# A nanobody against RNA polymerase subunit delta

## The starting interface

The starting design is a 117-residue nanobody that lies across a helical face of its target, DNA-directed RNA polymerase subunit delta from Mycoplasmatota (possibly a single domain of it). Nothing here is measured: the structures and the effects on binding are all computed.

Target: MKTMVDVAIEYLNSHGQDNFENIFTAVKKEFQEKWQNEAKKNNLTMEEILVKKTGEFYKLLTVYAKFTHLGNNEWDLSYIEK

Starting nanobody: QVQLQESGGGLVQPGGSLRLSCAASGSISSLVIMGWYRQAPGKQREPVAISYFSSWTTYAEPVKGRFTISRDNAQNKVYLQMNSLKPEDTAVYYCWLYDIDSDEFSWGQGTQVTVSS

Numbering runs sequentially along each chain, with no antibody scheme, and every edit is to the nanobody.

Most contacts fall on the target helix running from E47 to V63. Nanobody I33, W96, Y98 and F105 gather around target V51, and I100 rests on target G55. In CDR2, Y52, F53 and W56 cover target T54, the latter two also reaching target F20, while CDR1's L31 leans on target Y58. Nanobody D101, D103 and framework R45 form salt bridges with target K59, K52 and E48, respectively.

Each step is compared with the current lead, initially this design, and its edits are carried forward only if it takes over.

## CDR2 and CDR3 along the helix

The effect of Y52→G on binding is predicted to be negative. The CDR2 tyrosine lies against target T54, and glycine has no side chain to put there. Nanobody I33 picks up a contact with T54, but apparently cannot replace the ring.

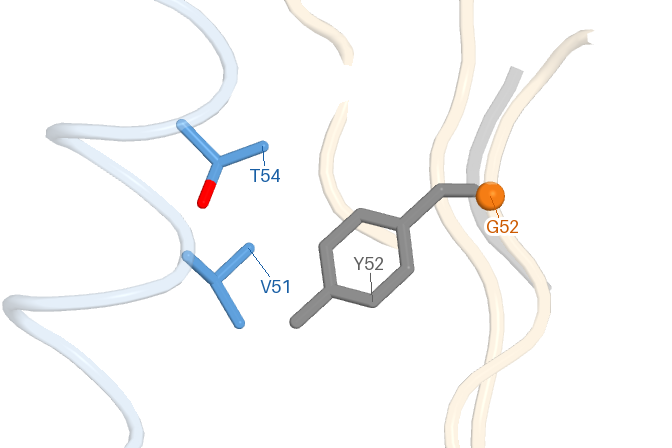
Y52→G near target V51 and T54, with the old side chain gray, the new residue orange and target residues blue. Only one of the repeated predictions is pictured each time, with dashes for its possible hydrogen bonds; the description keeps to bonds found in a majority of the models.

Predicted effect on affinity, Y98→R: detrimental. Arginine keeps this CDR3 position's contacts with target V51 and K52 and adds a hydrogen bond to the K52 backbone. However, the salt bridges from nanobody D101 and D103 both disappear. A positive charge beside the target's lysines probably disturbs that pairing.

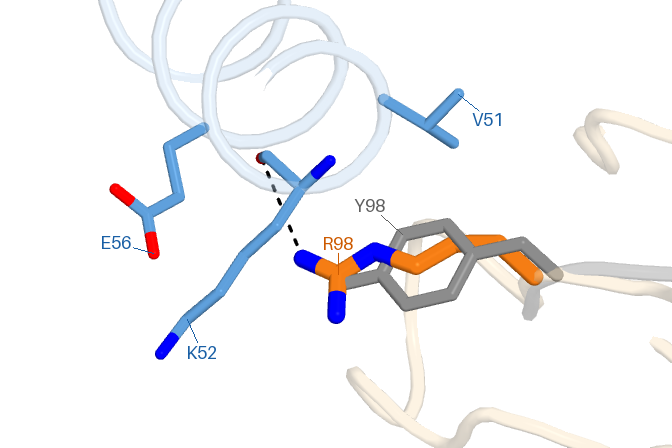
Y98→R beside target V51, K52 and E56.

If F53→D + F105→L is made, the model expects poorer binding. Aspartate trades the ring's packing on target F20, T54 and Y58 for a hydrogen bond to Y58. Leucine keeps target E48 but no longer reaches V51 or K52. Both edits give up nonpolar contact, so either could be responsible.

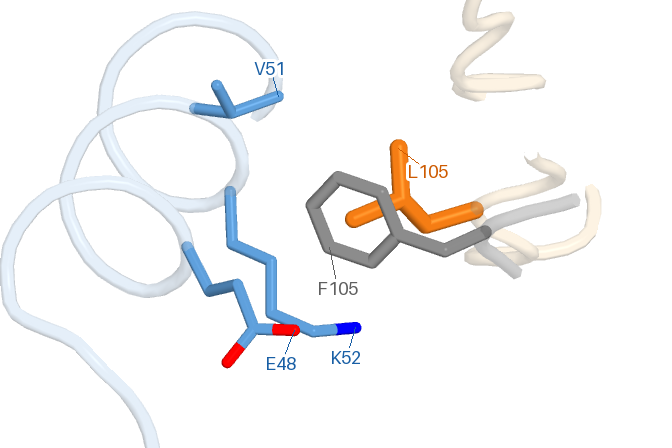
F105→L beside target E48, V51 and K52.

The effect of Y52→D + I100→L is predicted to be strongly negative. The original side chains sit on target T54 and G55, but the variant cannot be placed on the target with confidence, so there are no new contacts to interpret.

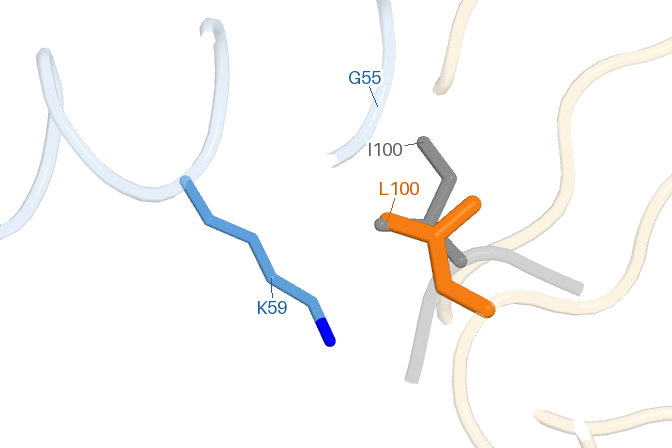
I100→L near target G55 and K59.

Predicted effect on affinity, I100→V: beneficial, and this becomes the current lead. Valine rests on target G55 just as isoleucine does, so the contacts do not explain the gain. A glycine leaves the helix backbone exposed, and the shorter side chain may simply fit it more comfortably.

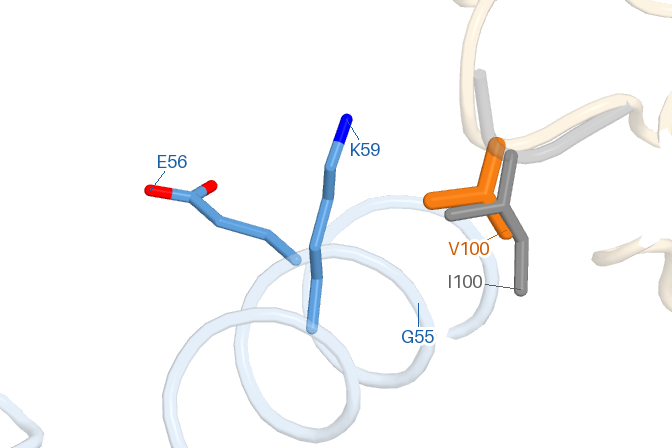
I100→V beside target G55, E56 and K59.

## CDR2, the target's strand edge and the flanking loops

With I33→L + F53→L + S54→D, predicted binding is comparable, and the current lead stays. Serine touches only target N73, whereas aspartate also hydrogen-bonds to H69 and W75 on the target's strands and meets F20 and Y58. Nanobody L33 adds target T54, while L53 loses target G55. Gains and losses may be cancelling.

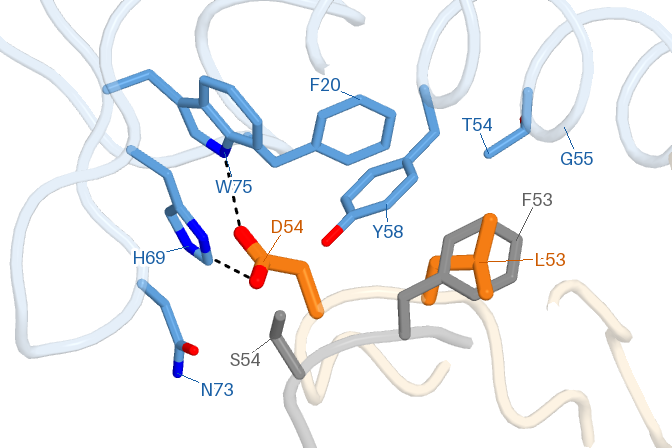
S54→D and F53→L among target F20, Y58, H69, N73 and W75.

The effect of S54→E + S102→A is predicted to be strongly positive, and both edits enter the current lead. Glutamate extends well beyond serine's contact with target N73, hydrogen-bonding to target Y58, H69 and the N73 backbone and lying against those residues. CDR3 position 102 has no steady contact before or after. Glutamate is therefore the likelier cause, though the pair is not separated.

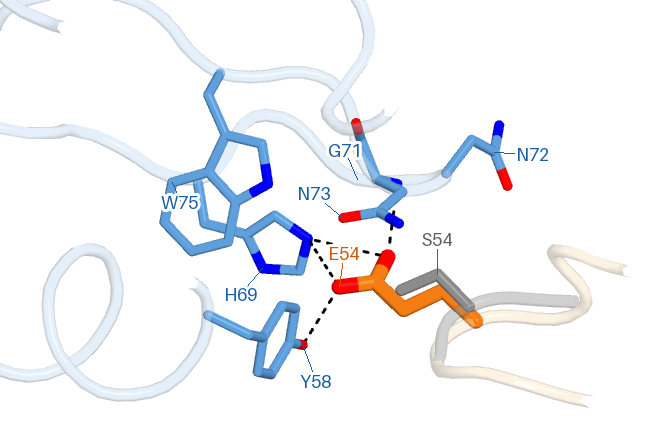
S54→E among target Y58, H69, N73 and W75.

Predicted effect on affinity, I50→L + F105→Y: strongly detrimental. CDR2 position 50 only grazes target V51 with either side chain. Tyrosine at 105 hydrogen-bonds to the backbone of target E48 but gives up phenylalanine's packing on E48, V51 and K52. Satisfying the hydroxyl may pull the ring from its seat, although L50 could contribute too.

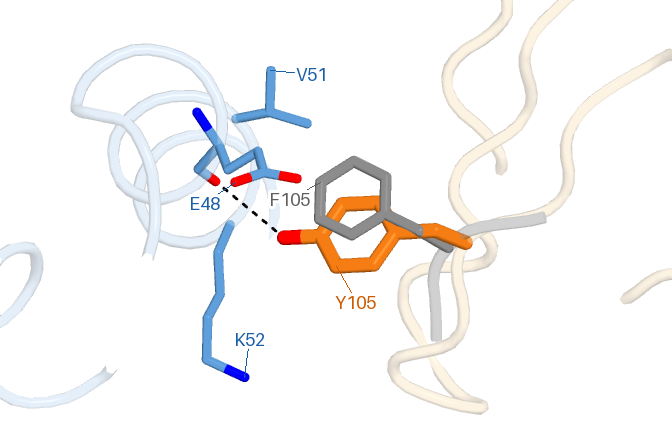
F105→Y beside target E48, V51 and K52.

If E54→G + W56→L is made, binding is expected to be far poorer. Glycine removes the whole network with target Y58, H69 and N73. Leucine still touches target F20 and E21 but, unlike tryptophan, misses T54. CDR2 thus loses polar and nonpolar contacts together.

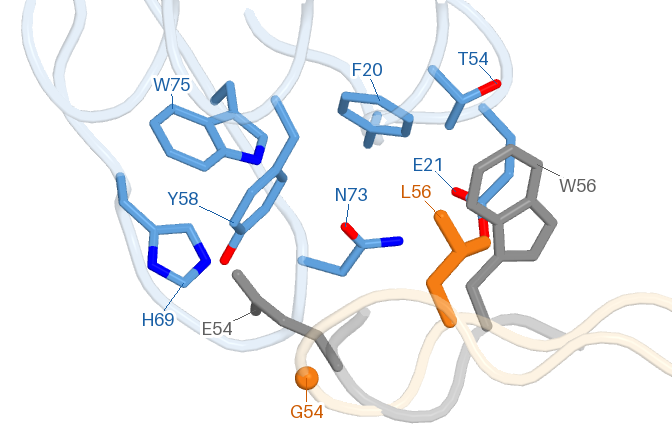
W56→L and E54→G near target F20, E21, T54, Y58, H69 and N73.

The modelled effect of W56→F + F105→W is negative. F56 keeps tryptophan's target partners, while the bulkier W105 loses target K52. Nanobody S55 gains hydrogen bonds to target N73, but E54 lets go of target Y58 and F53 of target T54. Changing ring size seems to unsettle the neighbours.

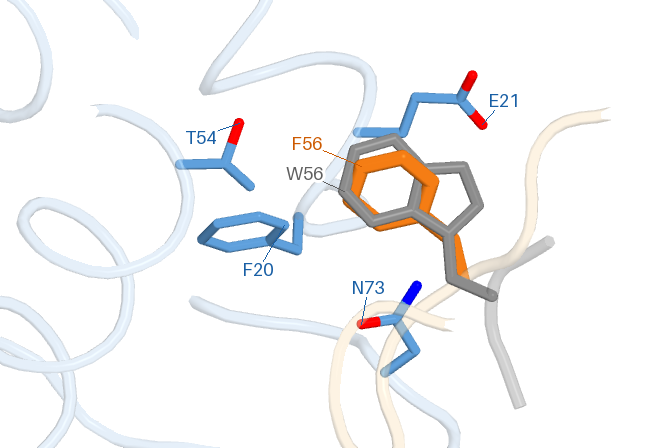
W56→F beside target F20, E21, T54 and N73.

Predicted effect on affinity, L31→T + F53→I: detrimental. The shorter threonine keeps target Y58 but loses K59, which leucine reaches in the current lead. Isoleucine stays on target Y58 and exchanges T54 for F20. Nanobody E54 also loses its hydrogen bonds to target Y58 and the N73 backbone, which may outweigh the new packing nearby.

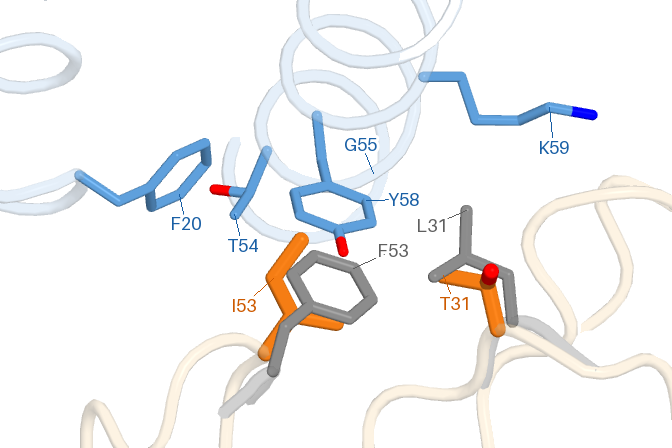
F53→I and L31→T near target F20, T54, Y58 and K59.

With I33→L + E54→D, the model expects poorer binding. L33 only brushes target V51, on which isoleucine sits firmly. Aspartate retains the hydrogen bond to target H69 and a contact with N73, but loses Y58 and the bond to the N73 backbone. It has glutamate's charge and probably too little reach.

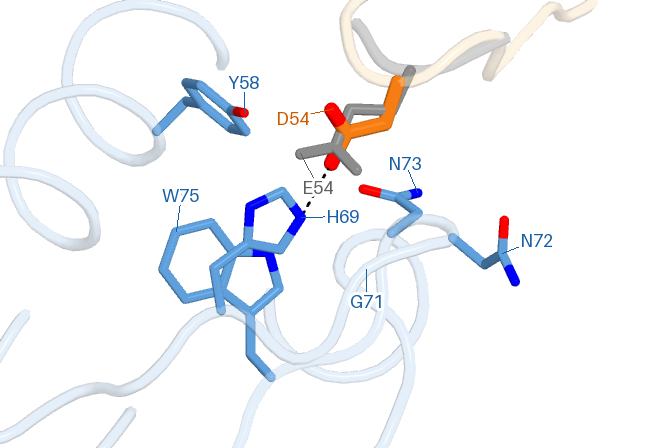
E54→D among target Y58, H69, N73 and W75.

The effect of W56→F + D103→E is predicted to be negative. Phenylalanine misses target T54 this time, and the longer acid at 103 loses the salt bridge to target K52, despite a bridge gained between nanobody R45 and target E48. Nanobody E54 again releases target Y58. Since both F56 variants show this, tryptophan may help hold CDR2 in position.

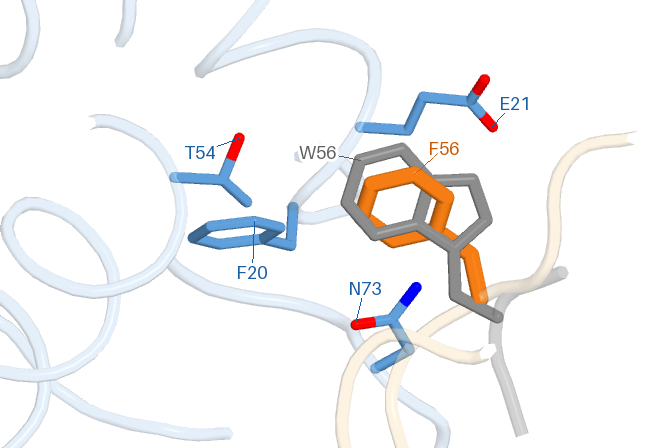
W56→F near target F20, E21, T54 and N73.

## CDR1 and its neighbours around target Y58 and K59

Predicted effect on affinity, L31→Y + V32→N + S55→D: beneficial, and all three join the current lead. Tyrosine keeps leucine's contacts with target Y58 and K59 and extends along the helix to T62, touching it and forming a hydrogen bond. Positions 32 and 55 make no steady contact in either form. That points to Y31, without excluding indirect help from the others.

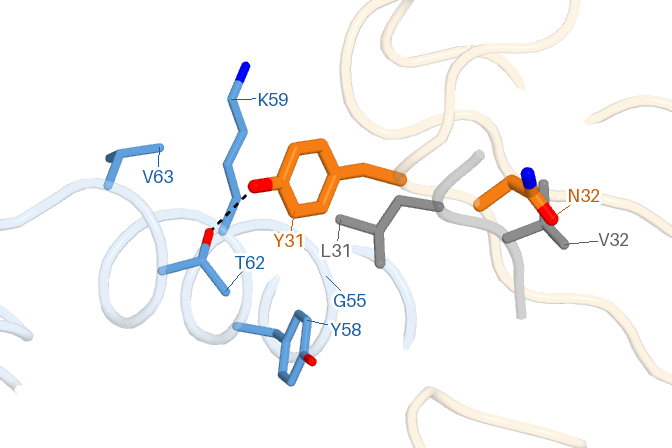
L31→Y and V32→N near target Y58, K59 and T62.

If Y31→D + W56→D + Y98→Q is made, predicted binding is poorer. D31 replaces the ring's contacts with a salt bridge to target K59, and Q98 replaces packing on target V51 and K52 with a hydrogen bond to the K52 backbone. The nanobody shifts, and D56 bonds to target Y58, H69, W75 and N73, far from tryptophan's place on F20. The new polar contacts apparently do not repay the lost aromatic surface.

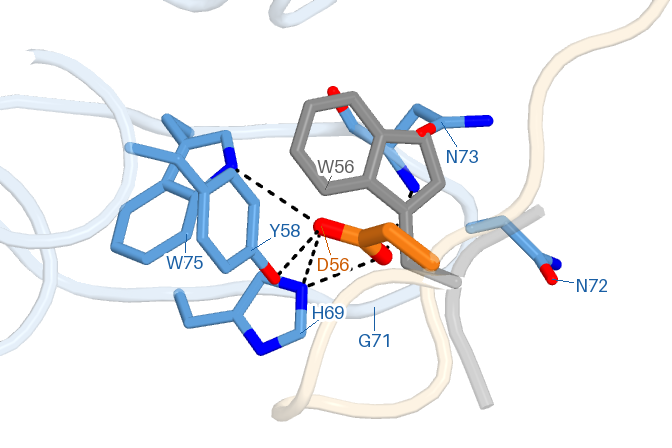
W56→D near target Y58, H69, N73 and W75, with the old binder laid onto the new pose.

The effect of E54→P on binding is predicted to be negative. Proline still touches target Y58, but its side chain cannot hydrogen-bond, and the contacts with target H69 and N73 vanish. As a lone edit, this is direct support for glutamate here, although proline may also constrain the loop.

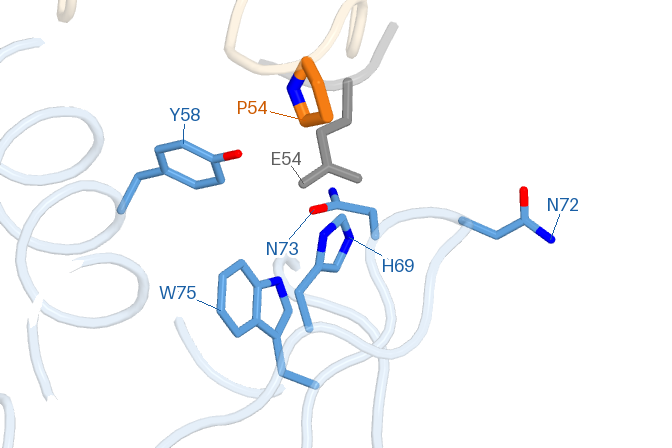
E54→P near target Y58, H69 and N73.

Predicted effect on affinity, W56→Y + D101→R: strongly detrimental. Tyrosine keeps target F20 and E21 but loses T54. Arginine breaks the salt bridge to target K59 and finds no steady partner, plausibly because the like charges repel. Nanobody Y31 also loses its packing on target Y58 and T62.

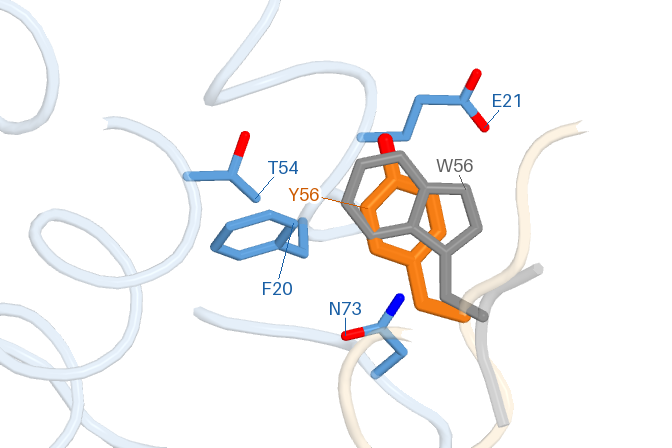
W56→Y beside target F20, E21, T54 and N73.

With Y52→L + F53→I + E54→L, binding is expected to be far poorer. L52 keeps target T54 and adds F20, while I53 loses target G55 but gains a backbone hydrogen bond to Y58. L54 touches only target Y58, and nanobody Y31 no longer packs on target T62. Losing glutamate's hydrogen bonds probably matters, though two rings go with them.

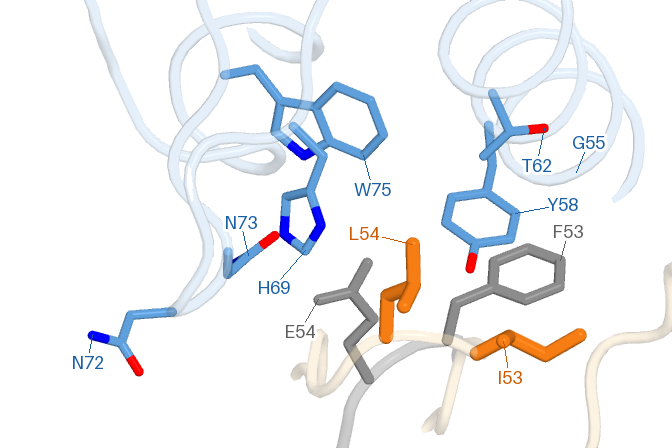
E54→L and F53→I near target G55, Y58, T62, H69 and N73.

The modelled effect of Y98→F is neutral, and the current lead keeps its tyrosine. Phenylalanine lies on target V51 and K52 in the same way. Taken with the arginine and glutamine variants, this suggests that the ring does the work and the hydroxyl is dispensable.

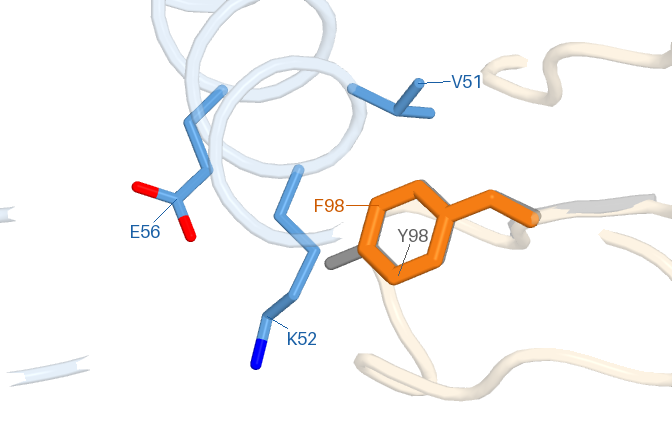
Y98→F beside target V51, K52 and E56.

## What the target wants

The best design carries L31→Y + V32→N + S54→E + S55→D + I100→V + S102→A. It is predicted to bind far better than the start, with a confidently modelled interface.

Final nanobody: QVQLQESGGGLVQPGGSLRLSCAASGSISSYNIMGWYRQAPGKQREPVAISYFEDWTTYAEPVKGRFTISRDNAQNKVYLQMNSLKPEDTAVYYCWLYDVDADEFSWGQGTQVTVSS

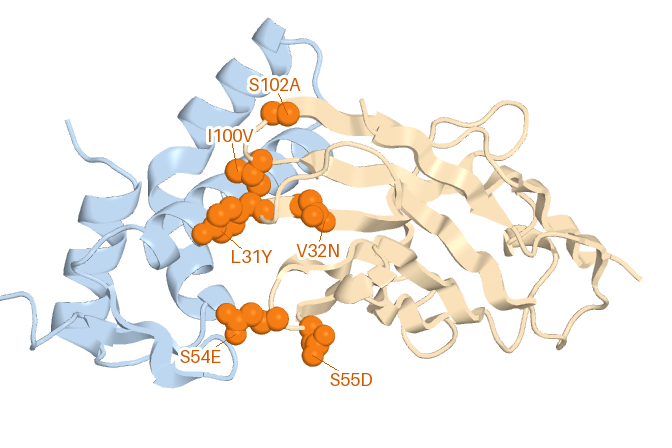
The whole final complex, with the target pale blue, the nanobody pale orange and the side chains that differ from the start as orange spheres.

The predictions favor a largely aromatic cover over the target helix. That means tyrosine or phenylalanine at nanobody 98 and phenylalanine at 105 over target V51 and K52, supported by I33 and W96, with a compact valine at 100 on target G55. In CDR2 they favor keeping Y52, F53 and W56 over target T54, Y58 and F20, though only Y52 is tested alone.

Around that core, they favor polar groups with the right reach: glutamate at nanobody 54 to span target Y58, H69 and N73, tyrosine at 31 to reach target T62, and aspartates at 101 and 103 facing target K59 and K52.

They argue against positive charge at nanobody 98 or 101, against shortening or removing the acid at 54, and against trading a well-seated ring for a small polar side chain, even when that brings a new hydrogen bond.